# Designing a minibinder against a CesD/SycD/LcrH family chaperone

The target was a CesD/SycD/LcrH family type III secretion system chaperone from Stenotrophomonas.

Target sequence: MVEALLESLRSGVTLRELKGVDDTTMEAVYAYAHQFYVNGQLDEAEKFFRFLYMFDFHNGDYVFGLASVYQLKKDYQKAIDLYAVAYALVRQDERPLFHAGQCHLALGRRGMARGCFEDVLSRCRDEEMADRARTYLELIAEGAPKDAFDSTAAE

Starting binder sequence: MDLKELIKELESDDDNDEEIKELKKQMKAIYSVIQELASIDGDDDDDDDSEIAELAEDLFEILFKFYRFKKRAAKKK

All structures and binding effects here are model predictions, and experiments might show otherwise.

## The binder's second and third helices

Round 1 applied S39E+L63R, in helices 2 and 3 respectively. The starting design had no reliable binding pose, so neither original residue had known contacts. Predicted affinity fell. The variant could not be placed with confidence either, leaving no structural explanation, and the starting design remained the reference, the best design so far.

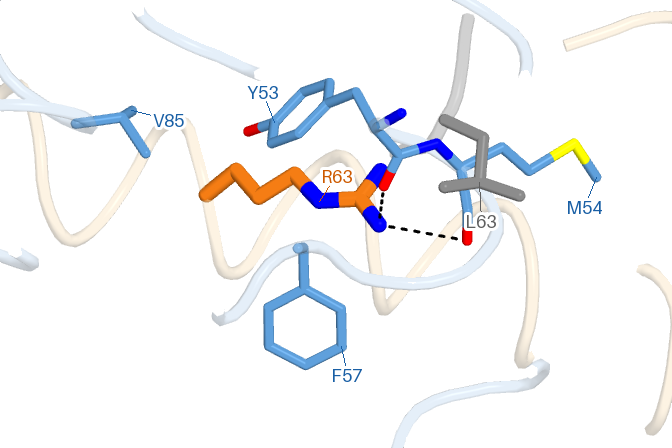
L63R near target Y53, M54, F57 and V85, with the earlier binder overlaid on the variant's pose, the old side chain gray, the new one orange and target residues blue. Each close-up shows one of several predicted models, with close polar atoms joined by dashes; the discussion ignores those that don't recur across predictions.

In round 2, L23K+I40W+I52N replaced three aliphatic residues, again without known partners. The combination was predicted to be damaging. Its position on the target remained uncertain, so contacts could not account for the result.

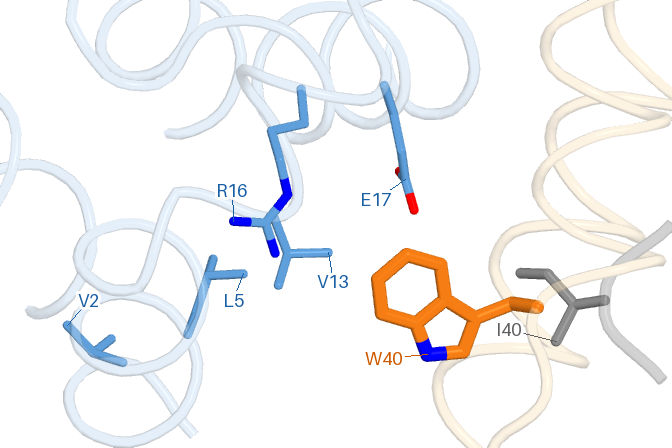
I40W with target V2, L5, V13, R16 and E17.

Round 3 tested E36Q+D49Y, exchanging an acidic residue in each helix, neither with established contacts. Computed binding went up sharply, and the variant became the reference. A credible pose emerged, in which binder Q36 lay against target K19 and hydrogen-bonded to its backbone, while binder Y49 grazed target S11 and V13. The hydrogen bond and the reduced negative charge may both have helped.

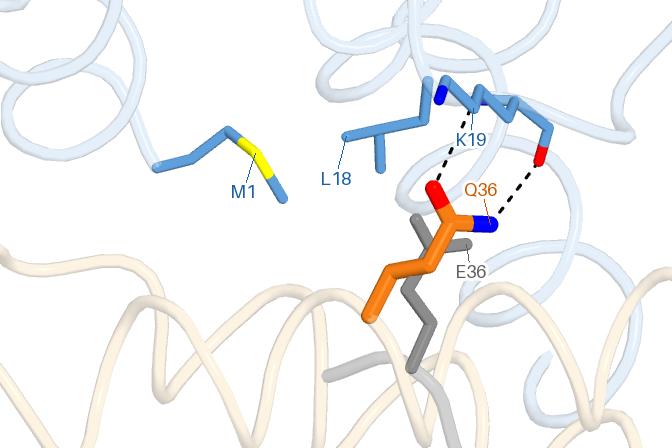
E36Q with target M1, L18 and K19.

## The target's aromatic surface

Round 4 combined L23F+K25L+I62R. Binder L23 had brushed target Y32, K25 had no lasting partner, and I62 had rested on target F36 and F48. Predicted affinity fell steeply, and the pose was no longer well defined. Forcing a charged arginine against two phenylalanines was a plausible cause, although the other mutations could have contributed.

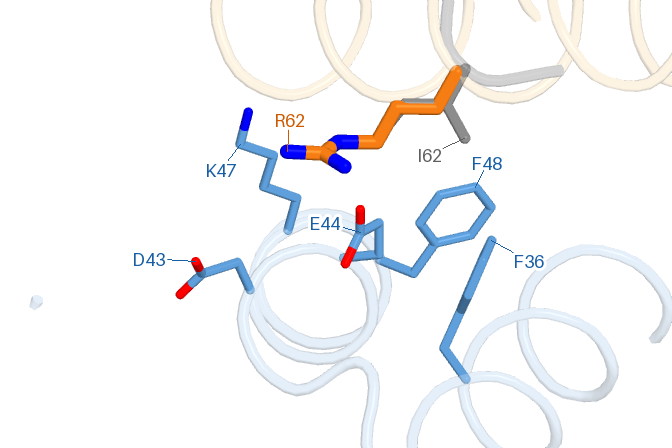
I62R overlaid on the reference's pose, with target F36, D43, E44, K47 and F48.

Round 5 introduced D48Y+L59V in helix 3. Binder D48 had sat close to the like-charged target E7, and L59 had contacted target K47, F48 and F51. The pair was predicted to be advantageous and was carried forward. Binder Y48 met target A4, S8, L15, M54 and F57 and hydrogen-bonded to the M54 backbone. Binder V59 kept both phenylalanine contacts, and I30 also reached target F51. Trading repulsion for aromatic packing probably helped, though D48Y was not tested alone.

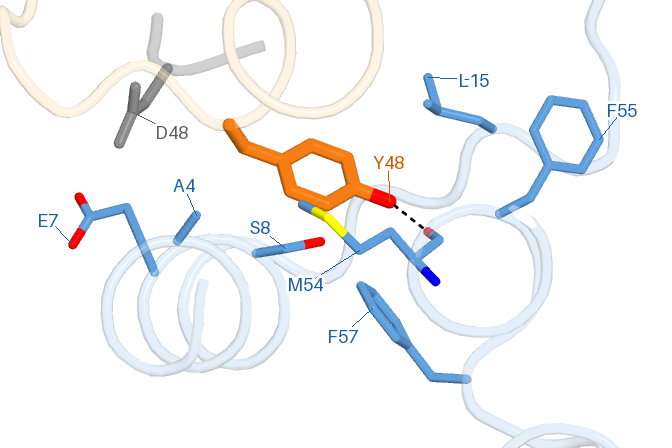
D48Y with target A4, E7, S8, L15, M54, F55 and F57.

In round 6, Y49N+F66Y altered two binder rings. Y49 had by then settled against target L15, and F66 lay on target Y32 and F36. Computed binding went down, so the reference stood. Binder N49 found no stable partner and Y66 retained only target Y32. The contacts of binder I30 with target F51 and binder Q36 with target K19 also disappeared. Reduced packing at both mutated sites could explain the decline.

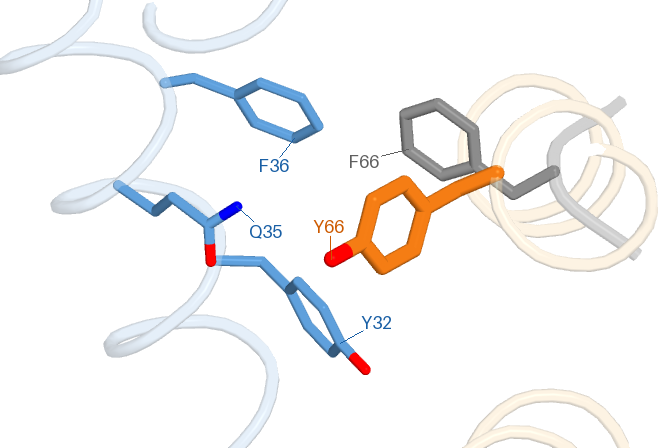
F66Y with target Y32, Q35 and F36.

## Polar contacts and their neighbors

Round 7 made the single mutation Q26H in helix 2, where the glutamine had touched target A28. Predicted affinity rose, and H26 was retained. The histidine contacted target T24, T25 and A28 and formed a hydrogen bond with T25, although binder I30 lost touch with target F51. A flat ring with polar nitrogens apparently suited this patch of small side chains, offering both packing surface and a partner for threonine.

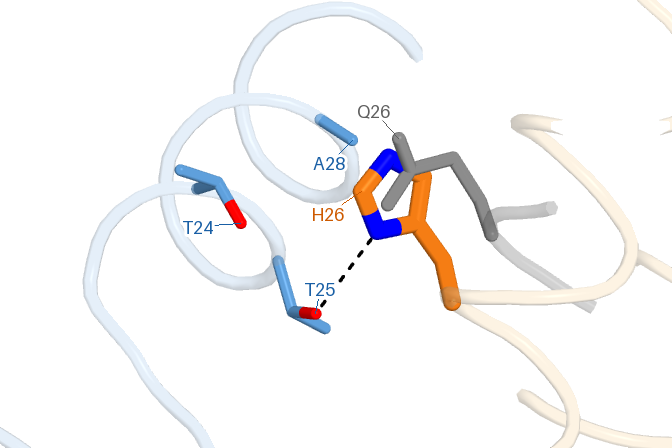
Q26H with target T24, T25 and A28.

Round 8 tried V59W+I62V. Binder V59 had been seated on target F48 and F51, and I62 on target F36, E44 and F48. The mutations were predicted to be severely damaging and were discarded. No dependable pose remained. Tryptophan may have been too large for the space valine occupied, and shortening residue 62 may have removed useful packing.

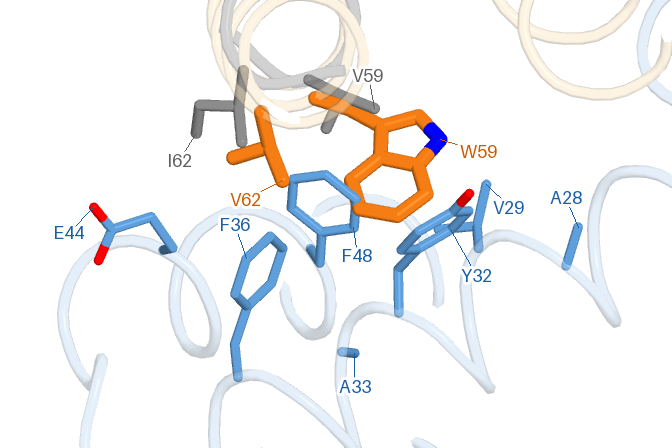
V59W+I62V overlaid on the reference's pose, with target A28, V29, Y32, A33, F36, E44 and F48.

In round 9, D58W replaced a binder aspartate that lay against target K47 and formed a salt bridge with it. Computed binding went down, and D58 was kept. The tryptophan still touched the lysine but could not pair with its charge, suggesting that charge complementarity mattered more here than added surface.

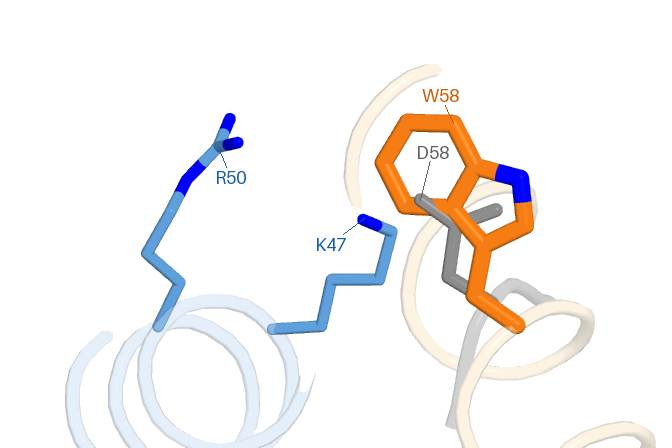
D58W with target K47 and R50.

## Around target F51, M54 and F55

Round 10 brought together S32A+V33I+I52L. Binder S32 had no persistent contact, V33 touched target V21 and F55, and I52 touched target M54 and F55. Predicted affinity rose, making this the new reference. Binder A32 stayed clear of the target, I33 kept the same partners, and L52 additionally reached target F51. Binder Y48 lost target A4 but regained its hydrogen bond to the target M54 backbone, which had lapsed. A closer hydrophobic fit may have helped, as may alanine's preference for helices.

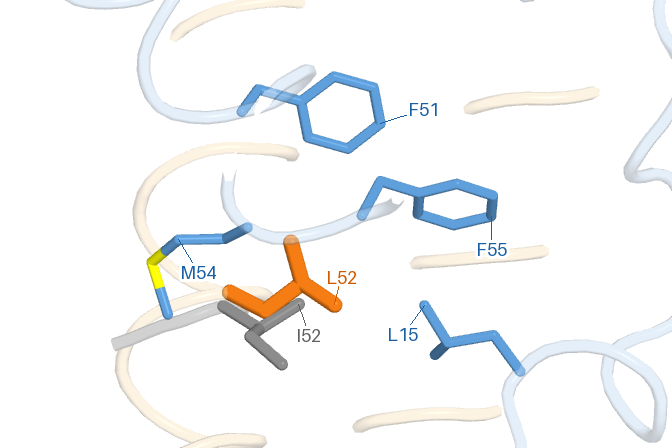
I52L with target L15, F51, M54 and F55.

Round 11 tested A56L alone, at a binder alanine facing target F51. Computed binding went down sharply, and the mutation was dropped. The leucine touched both target F51 and F55, while binder I30 and L55 picked up target F51 and K47 respectively. However, the binder lost the A29 contact with target T25, the Y48 hydrogen bond, and the salt bridge from E51 to target R50. The extra bulk probably shifted the helices out of their earlier fit.

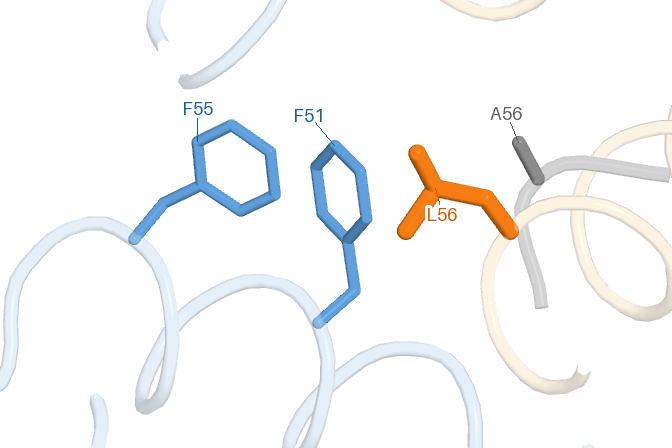
A56L with target F51 and F55.

Round 12 applied I30L+I33T+E51L. Binder I30 had only skimmed target T25 and V29, whereas I33 leaned on target V21 and F55. Binder E51 contacted target M54 and paired with target R50. The set was predicted to be highly damaging and was not kept. Binder L30 reached target F51, but T33 lost target F55, and L51 retained target M54 without the salt bridge. The smaller, more polar threonine and the missing charge were both plausible causes.

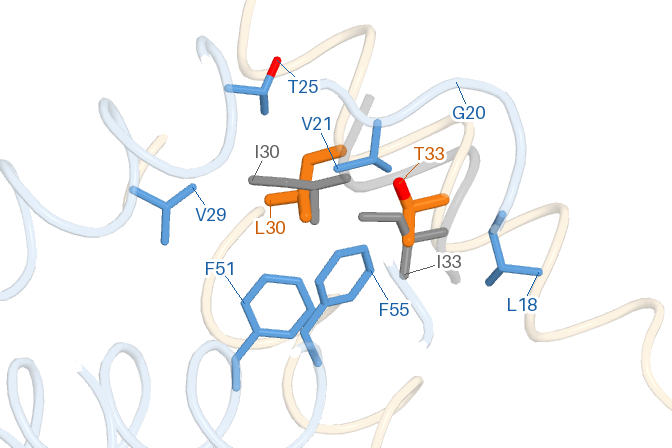
I33T and I30L with target L18, G20, V21, T25, V29, F51 and F55.

Round 13 examined L23Y+K25L+Y48W. Binder L23 had contacted target Y32, and K25 had made glancing contact with target T24. Binder Y48 lay on target M54 and F57, with its hydrogen bond to the M54 backbone. Predicted affinity fell substantially, leaving the reference unchanged. Binder Y23 kept its partner and L25 had none. Binder W48 touched target L15 and M54 but gave up F57 and the hydrogen bond. Binder L55 gained target K47, while H26 lost target T24 and T25. Disruption at two separate polar anchors may explain the size of the drop.

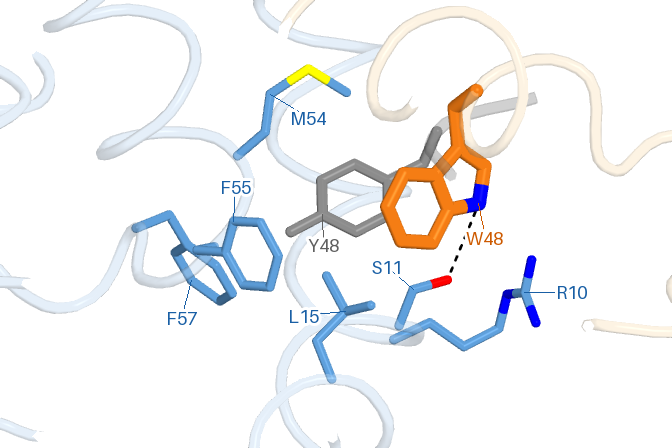
Y48W with target R10, S11, L15, M54, F55 and F57.

In round 14 the mutations were L52Q+I62L. Binder L52 had nestled among target F51, M54 and F55, and I62 against target F36, E44 and F48. Computed binding went down steeply, and neither was adopted. Binder Q52 hydrogen-bonded to the target M54 backbone but lost both phenylalanines, while Y48 lost its own bond to that backbone. Binder L62 no longer reached target F36, though L55 gained target K47. The new hydrogen bond seemed a poor exchange for the lost packing.

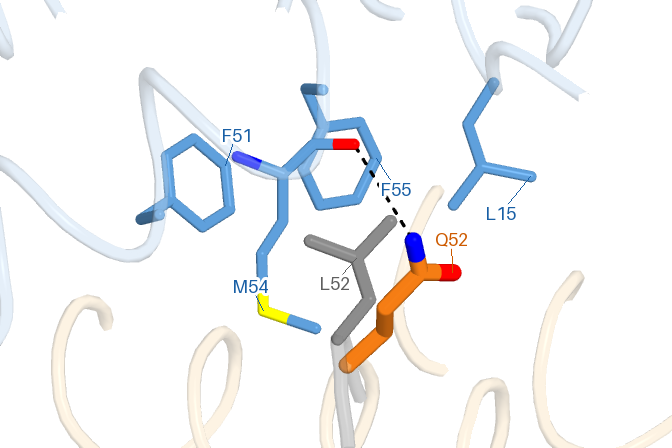
L52Q with target L15, F51, M54 and F55.

Round 15 paired A56M+L63M. Binder A56 had faced target F51, and L63 had contacted target Y32 and F48. Predicted affinity again fell a long way, so the reference held. Binder M63 kept the same partners and M56 added target F55, but binder A29 parted from target T25 and binder L52 from target F51. The resemblance to A56L suggested crowding at position 56, although L63M could have shared responsibility.

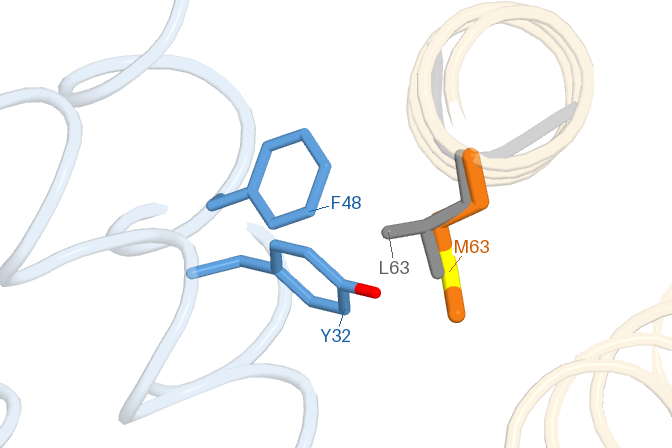
L63M with target Y32 and F48.

## The binder's loop and third helix

Round 16 introduced D44T+E61R+F66L. Neither binder D44, in the loop, nor E61, in helix 3, had a consistent partner, while F66 touched target Y32. The combination was predicted to be advantageous and became the reference. Binder T44 now contacted target S11, R61 stayed out of the interface, and L66 preserved the contact with target Y32. The added loop contact and the removal of two acidic groups may have helped, but their effects were not separated.

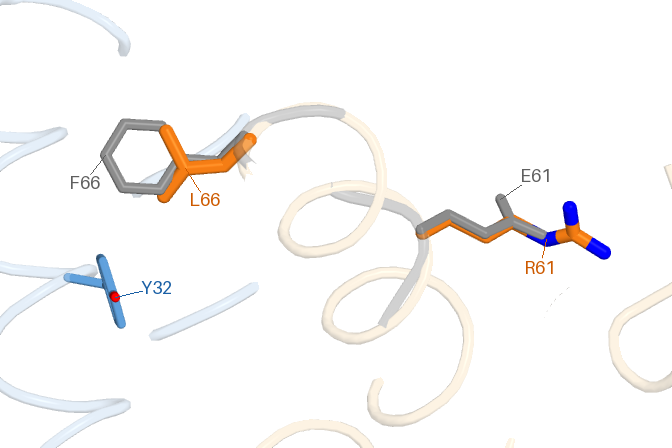
F66L and E61R, with target Y32.

## What the target wants from a binder

The round 16 design was the best overall, with a confidently modelled interface and far higher predicted affinity than the start. It carried Q26H+S32A+V33I+E36Q+D44T+D48Y+D49Y+I52L+L59V+E61R+F66L.

Final binder sequence: MDLKELIKELESDDDNDEEIKELKKHMKAIYAIIQQLASIDGDTDDDYYSELAELAEDVFRILFKLYRFKKRAAKKK

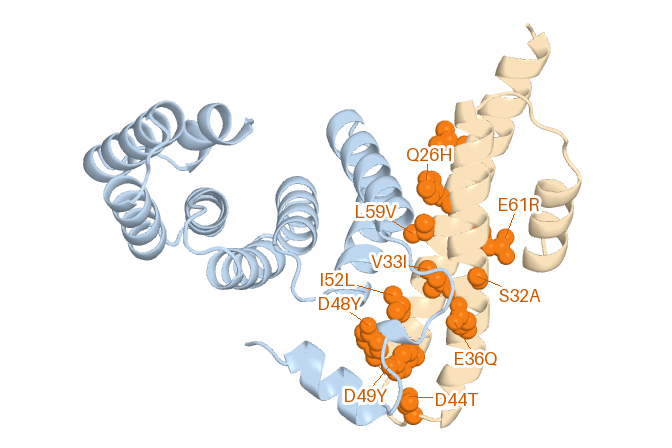
The final complex, with the target pale blue, the binder pale orange and side chains that differ from the start as orange spheres.

The predictions favored an aliphatic core fitted to the target's aromatic surface. Binder I33, L52, L55 and A56 together covered target F51, M54 and F55. Binder V59, I62 and L63 surrounded target F48, with I62 reaching target F36, while binder L23, L63 and L66 met target Y32. Size mattered as well as hydrophobicity, most clearly at position 56, where alanine was preferred.

Around this core, the predictions favored side chains able to make specific polar contacts. Binder H26 hydrogen-bonded to target T25, Q36 to the target K19 backbone, and Y48 to the target M54 backbone. In the final model, binder Y49 bonded to target S11 and the V13 backbone, and T44 also touched S11. Binder D58 supplied a negative charge for target K47. Only the preferences at 26, 56 and 58 came from single mutations, so the others were less certain.

The predictions argued against larger residues at binder position 56 and against trading away the charge at 58. More tentatively, they disfavored tryptophan at 48 or 59, polar residues at 33, 52 or 62, and an acidic residue at 48, near target E7.